Engineer: A tryptophan stands out on one helix of this site. The target is a bacterial transcription activator effector binding domain-containing protein, and the binder is a 68-residue minibinder.

Target: MEIKKCVKESFSVIGKEGSTKDGAGFIQKLWEDANSHFHEVAHLAKKDENGNIGGIWGAMSDFSRSFKPWENHFTEGLYLAGVEVADEAEAPAGWVKWTLPGYEYLYVKCTEEDVFVKVLKYMEEQGIELAGAVHDFNCPQENGQGYMFFPICKL

Starting binder: MSRSKDASNRVVVILLLYWLYAMARDPGNERSKEEIVEEALENYDRWLPGSSPEERERFRRLVEEVVQ

The predicted pose of the binder on its target:
């Protein structure tokens, strides 16, 4: 397991929004909805230099959409299941757009569930606190390989 | 877009372990470590009902590691 660092400027995601108040299974249902209706926003998806979708994001925020970590011990907040878009892109009916602040991140490849426990222990040892909500990322170029992004410094 | 069911389930596990990490370190927590472990397993079963016994056992070991 390797913990990496990067800087990401502010970026936008268009997706299906839900909340922890929607009940068990809501994240899975959001992705089912987004996957089955992707044709409605596919033309807005940001592409890399090879024409591949650049980023599939599960973004998170507190209820006020201030991009703070989920509250009440990570049990209360919002989730957006979506695709990275240009900042000027407009979400069609039935979709929601978030524009995330720029951050410095720690990020890790999600090969096993224990990698985030290792990241949390690393952050504790280094005296690093979250500067915002964590996000999940799915890399199309790596056959959907998951990553977790931990904001550590707001730009 | 083709986000897999396994990827979505992994995020749910990650969030349950975040909850556990925060609860276990909350100075206001009145629950024992055993009670926290039991609640974590109950939440796992509710949120991931299709999981195998092997996946559940792996989660239990992670839970015990986090609460130490």
């Amino acid at each position: 397991m390797e913990i990496k660092k990067c800087v990401k400027e502010s970026f936008s995601v268009i997706g299906k929004e839900g909340s922890t108040k929607d009940g068990a299974g809501f994240i899975q249902k959001l992705w089912e909805d987004a996957n089955s209706h992707f044709h409605e926003v596919a033309h807005l998806a940001k592409k890399d230099e090879n024409g591949n979708i650049g980023g599939i994001w599960g973004a998170m925020s507190d209820f006020s959409r201030s991009f703070k970590p989920w509250e009440n011990h990570f049990t209360e907040g919002l989730y957006l299941a979506g695709v990275e878009v240009a900042d000027e892109a407009e979400a069609p009916a039935g979709w929601v757009k978030w524009t995330l602040p720029g951050y410095e991140y720690l990020y890790v490849k999600c090969t096993e569930e224990d990698v985030f426990v290792k990241v949390l222990k690393y952050m504790e040892e280094q005296g690093i606190e979250l500067a915002g909500a964590v996000h999940d990322f799915n890399c199309p170029q790596e056959n959907g390989q998951g990553y977790m992004f931990f904001p550590i410094c707001k730009l | 877009m083709s986000r897999s069911k396994d990827a979505s389930n992994r995020v749910v596990v990650i969030l349950l372990l975040y909850w556990l990490y925060a609860m276990a370190r909350d100075p206001g927590n009145e629950r024992s470590k055993e009670e926290i472990v039991e609640e974590a397993l109950e939440n796992y079963d509710r949120w991931l009902p299709g999981s195998s016994p092997e996946e559940r056992e792996r989660f239990r070991r992670l839970v015990e590691e986090v609460v130490q």

Analyst: That is target W31, touched by the binder's N-terminal loop, while the binder's first helix runs past target F116 and H73. All structures and binding effects here are computed, not measured.

Engineer: How does the binder replacement W19S affect the bound state?

Analyst: It is predicted to stabilise it, and becomes the running best. On the first helix, W19 rests against target H73 and T75, whereas serine hydrogen-bonds to the H73 backbone. A small polar group seems to suit this loop.

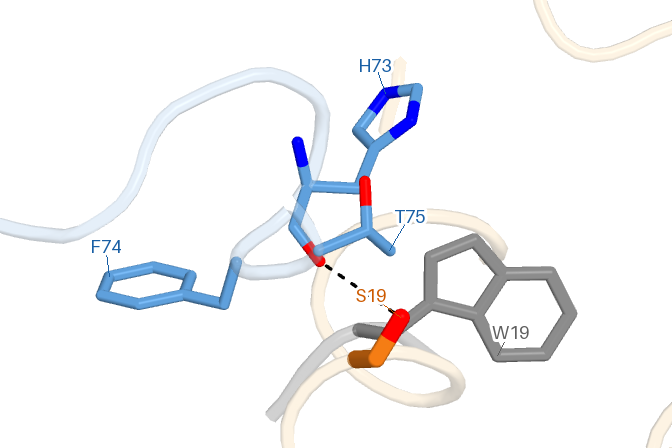
W19S beside target H73, F74 and T75, with the old side chain gray, the new one orange and target residues blue. Each close-up shows one of several predicted models, with close polar atoms joined by dashes; only those that persist from model to model count as bonds in the text.

Engineer: Would L17I/Y21F/E65D beat the running best?

Analyst: Probably not; they are predicted to be even, so it is set aside. On the first helix, I17 reaches target F116, while F21 loses tyrosine's hydrogen bond to target E124 but packs more widely. D65, on the third helix, forms a salt bridge with target K121. Gains and losses may cancel.

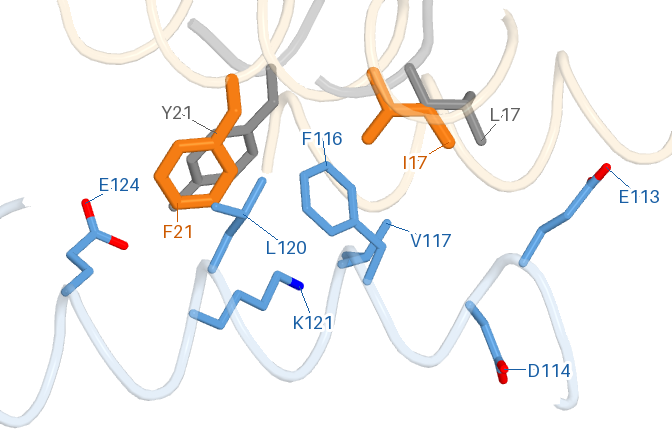
L17I and Y21F with target F116, L120, K121 and E124.

Engineer: Does S8F/N9L show enhanced affinity?

Analyst: No, predicted affinity is greatly diminished, and the pair is dropped. Early in the first helix, F8 packs against target I27 and Q28, but L9 cannot keep asparagine's hydrogen bond to Q28. The binder shifts, and its R3 loses hydrogen bonds to target N35 and N138.

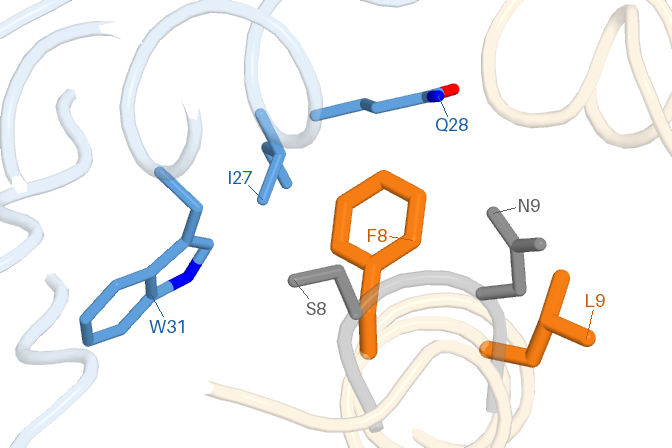
S8F and N9L near target I27, Q28 and W31.

Engineer: I only have budget for improved binding. Does R3M/W47E qualify?

Analyst: It qualifies; predicted binding goes up, and both carry forward. In the N-terminal loop, M3 gives up arginine's salt bridge to target D136 but still packs against W31 and N138. On the second helix, E47 trades some of tryptophan's packing for a hydrogen bond to the target's G25 backbone. Either could be responsible.

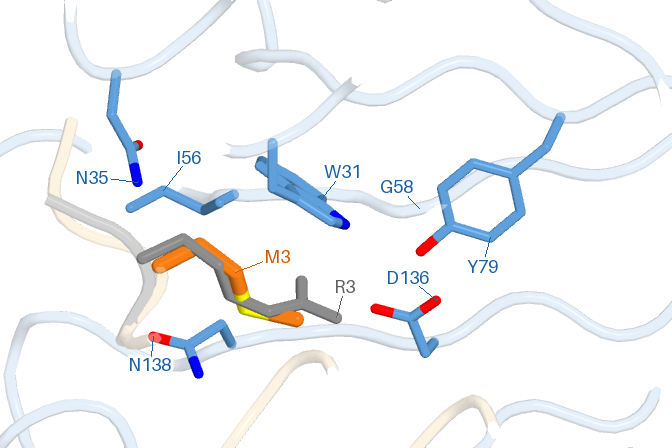
R3M among target W31, N35, D136 and N138.

Engineer: Would you expect V11A/S19L to loosen the hold?

Analyst: Yes, severely: no reliable binding arrangement is predicted, so the running best stands. Alanine shortens the binder side chain that touches target D136, and leucine removes the hydroxyl that bonds to H73. Their effects cannot be separated.

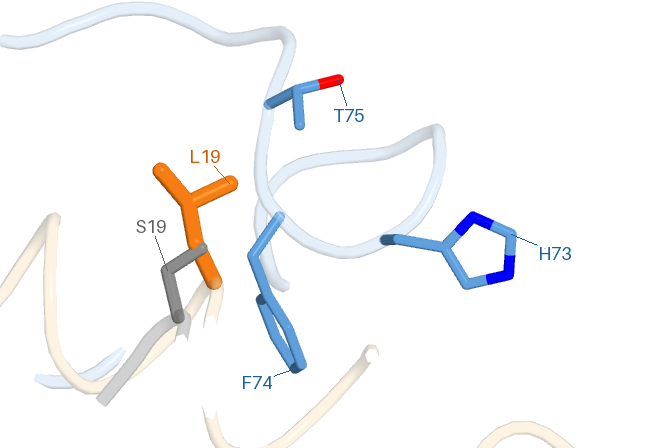
S19L near target H73, F74 and T75.

Engineer: What does L15W/L48F do to the bound state?

Analyst: It destabilises the modelled complex and is not kept. On the first helix, L15 fits against target M60, W70 and F116. Tryptophan bonds to the F74 backbone but keeps only W70 of those three, suggesting a poorer fit. Binder loop position 48 merely grazes target Q28 either way.

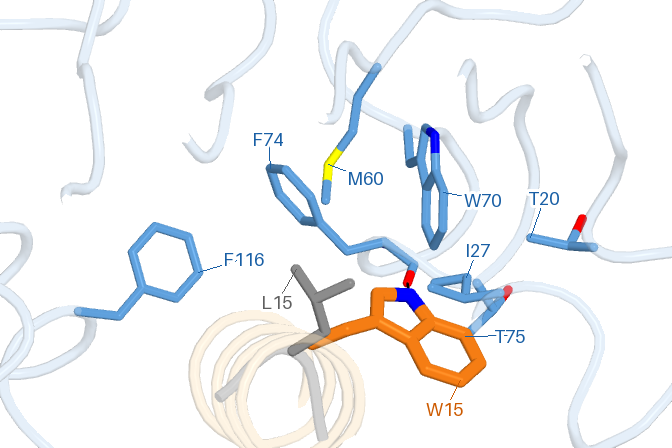
L15W among target M60, W70, F74 and F116.

Engineer: If L17N/S19L were built, would it beat the running best?

Analyst: It would probably fall far short, with no dependable complex predicted, so it is discarded. Asparagine replaces a leucine that packs against target E113, and the serine hydroxyl goes again. Recurring failure casts suspicion on S19L, though it never appears alone. Size alone is an unlikely cause, since tryptophan fits there.

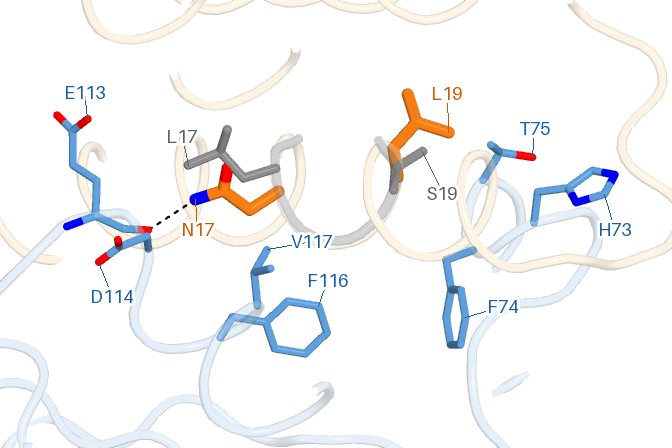
L17N and S19L with target H73, F74, E113 and F116.

Engineer: Is affinity enhanced with Y18A/G50D?

Analyst: Yes, predicted affinity is enhanced, making this the running best. Midway along the first helix, Y18 touches target F74, F116, L120 and V134; alanine keeps only F116. Binder loop position 50 has no stable contact before or after. Relieved crowding is possible, but the contacts do not explain the gain.

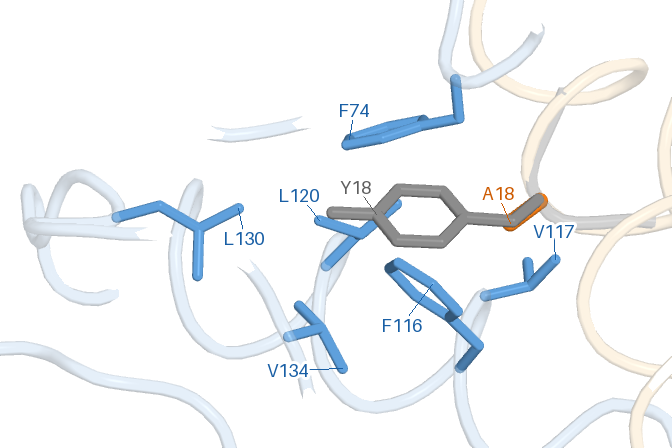
Y18A facing target F74, F116, L120 and V134.

Engineer: Does A22I/D26N earn a place in the budget?

Analyst: It doesn't; predicted binding is flat. Binder I22 adds target L120 to alanine's contacts with H73 and F74. In the following loop, N26 hydrogen-bonds to H73 as aspartate does, so the charge looks dispensable.

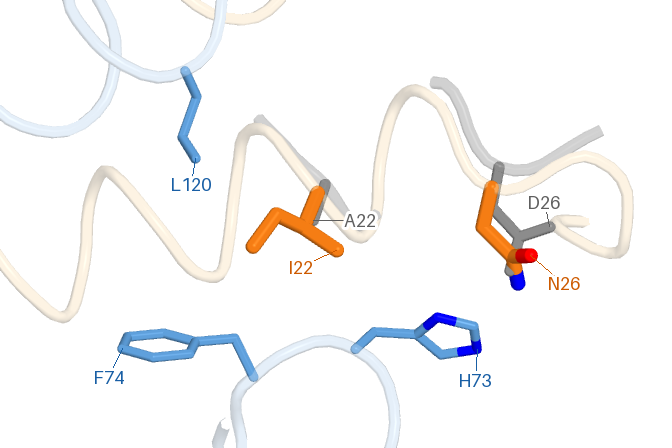
A22I and D26N beside target H73, F74 and L120.

Engineer: Would V11W/V13I/R58A loosen the hold?

Analyst: No, the predicted hold is about unchanged, and the running best stays. Binder W11 reaches beyond target D136 to I27, M60, Y79 and M148, and I13 still touches E113. On the third helix, A58 loses arginine's salt bridge to E113, which may offset the extra packing.

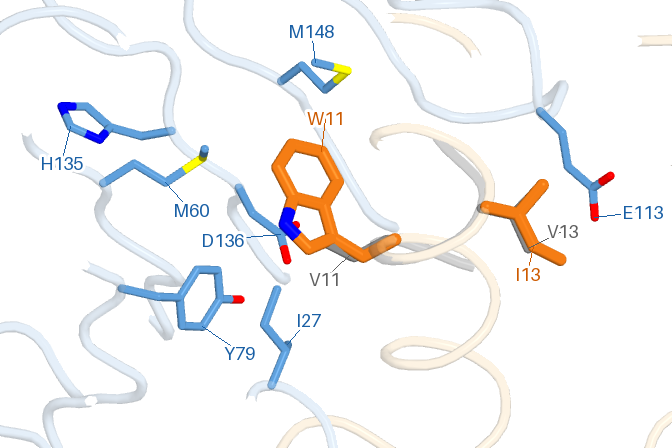
V11W and V13I with target I27, M60, Y79, E113, D136 and M148.

Engineer: How would you characterise the impact of D26L?

Analyst: The modelled bound state is essentially unaltered, so aspartate stays. Leucine still packs against target H73, but the hydrogen bonds to it from binder positions 26 and 19 both disappear. Neither seems essential here.

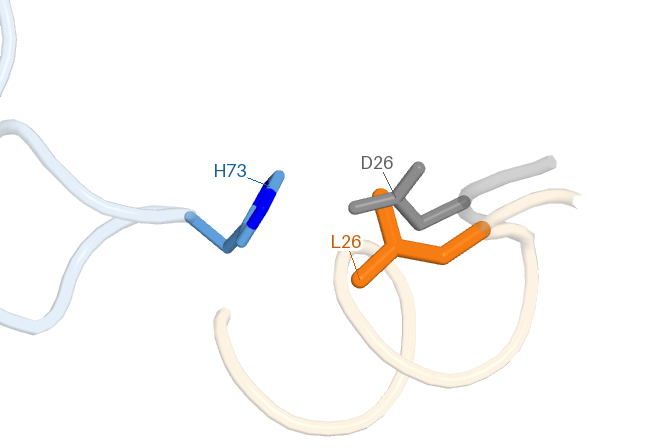
D26L next to target H73.

Engineer: Would S2L/I14R/N43R outdo the running best?

Analyst: Most likely, yes; predicted binding improves, and all three carry forward. Binder S2 touches only target N35, whereas leucine nestles among hydrophobic W31, A34, F38, I56 and V83, with backbone hydrogen bonds to N35 and N138. On the first helix, R14 exchanges isoleucine's packing against target V115 and F116 for a salt bridge to D136. R43, on the second helix, only brushes target T75. The first two are plausible contributors, though this step isolates neither.

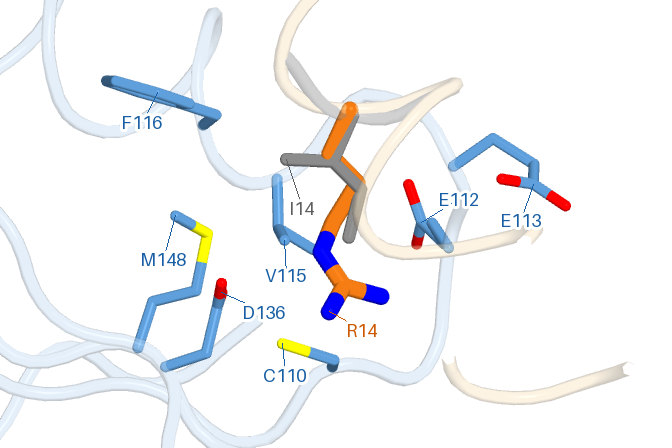
I14R near target C110, E113, F116 and D136.

Engineer: Does M3V/R10K enhance affinity?

Analyst: No, predicted affinity is comparable, so neither is adopted. Binder V3 keeps methionine's contacts with target W31, N35 and N138, so a shorter hydrophobic group apparently suffices. Binder position 10 has no lasting contact in either form.

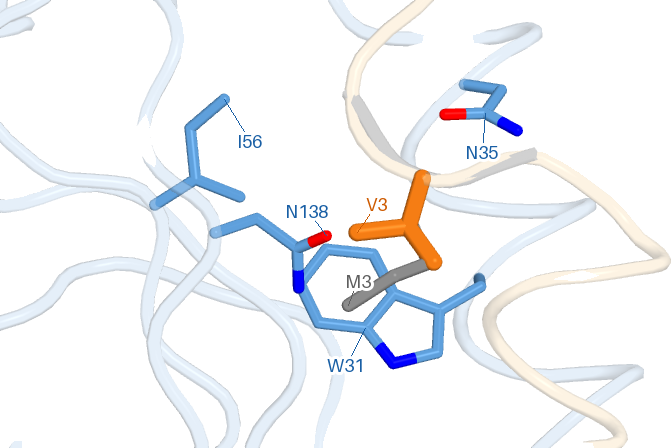
M3V beside target W31, N35 and N138.

Engineer: Does L2F/Y21P/E65Q qualify for the budget?

Analyst: It doesn't; predicted binding goes down. Binder F2 leaves leucine's hydrophobic pocket, only skimming target N35 and I56. P21 loses the hydrogen bond to target E124 and packing against L120 and K121, and proline may distort the helix. Q65 removes a negative charge near target D114, but any benefit is outweighed.

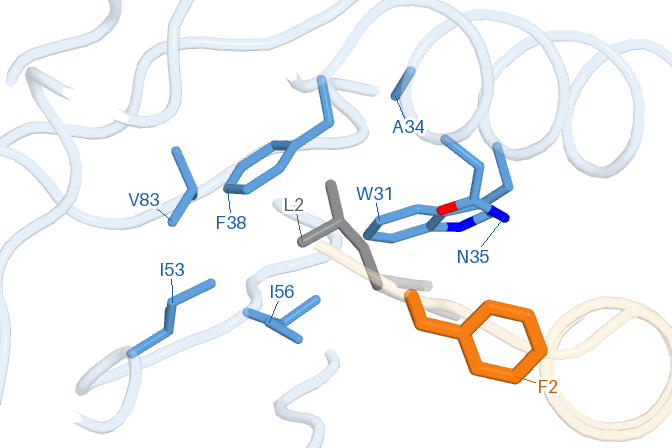
L2F near target W31, A34, F38, I56 and V83.

Engineer: Would you expect A18E to loosen the hold?

Analyst: Yes, it is predicted to loosen, so alanine stays. Glutamate adds contacts with target F74 and L120 alongside F116, but putting a charge among these hydrophobic side chains is probably costly.

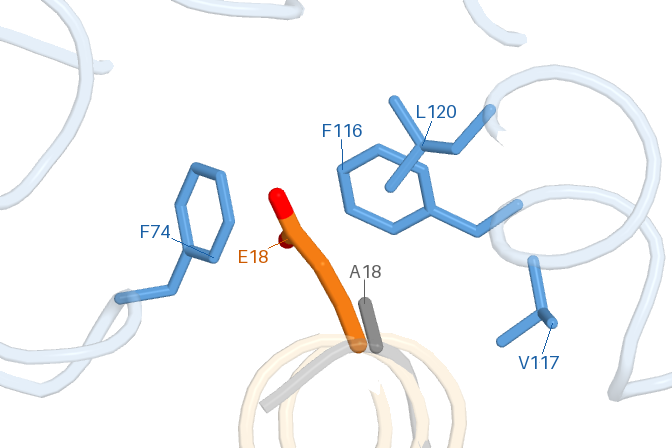
A18E facing target F74, F116 and L120.

Engineer: What is the impact of S8L/N9P/L15M on the bound state?

Analyst: It is destabilised in the prediction, and the set is dropped. Binder L8 and M15 keep their predecessors' target partners, but P9 loses the hydrogen bond to Q28, and binder V11 slips from target I27, Y79 and D136. Both variants lacking N9 fare worse, though each has other replacements.

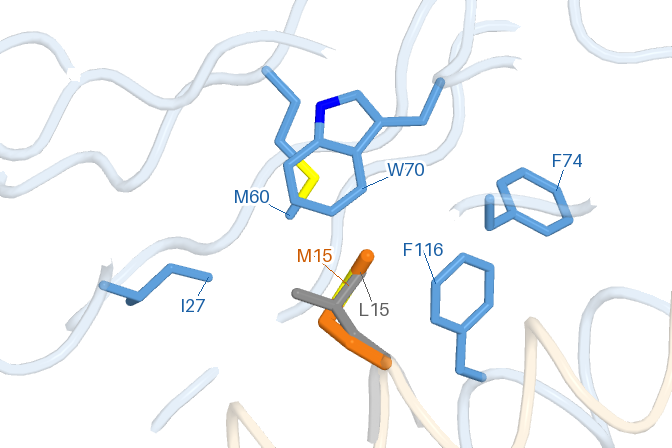
L15M among target M60, W70 and F116.

Engineer: Which design comes out best overall?

Analyst: The one carrying S2L/R3M/I14R/Y18A/W19S/N43R/W47E/G50D, predicted to bind far better than the start, with a confidently modelled interface.

Final binder: MLMSKDASNRVVVRLLLASLYAMARDPGNERSKEEIVEEALERYDRELPDSSPEERERFRRLVEEVVQ

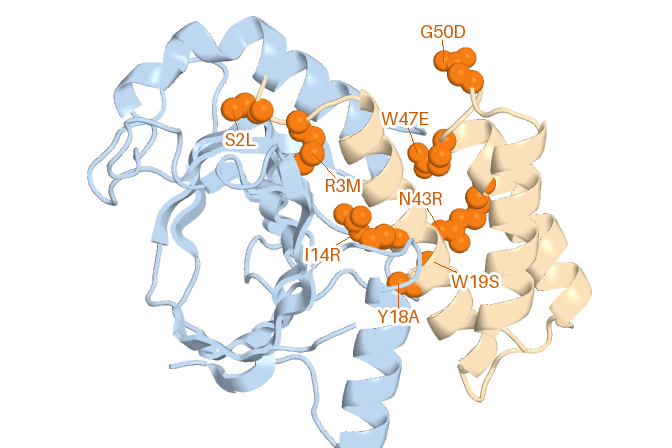
The final complex, with the target pale blue, the binder pale orange and side chains that differ from the start as orange spheres.

Engineer: So what does this target want from a binder?

Analyst: The predictions favor leucine at binder position 2, in the pocket by target W31 and F38, with methionine or valine at 3. Along the first helix, they favor N9 bonding to target Q28, R14 pairing with D136, L15 against M60 and W70, alanine at 18 against F116, and serine at 19 by the H73 backbone. Binder Y21 reaches target E124, and E47 bonds to the G25 backbone. Positions 11, 22 and 26 seem to accept larger or less polar residues without gain.

The clearest thing to avoid is glutamate at 18. The predictions also disfavor variants with leucine at 19, large aromatics at 2, 8 or 15, or proline in the first helix. Most of these preferences come from combined replacements, so they remain inferences.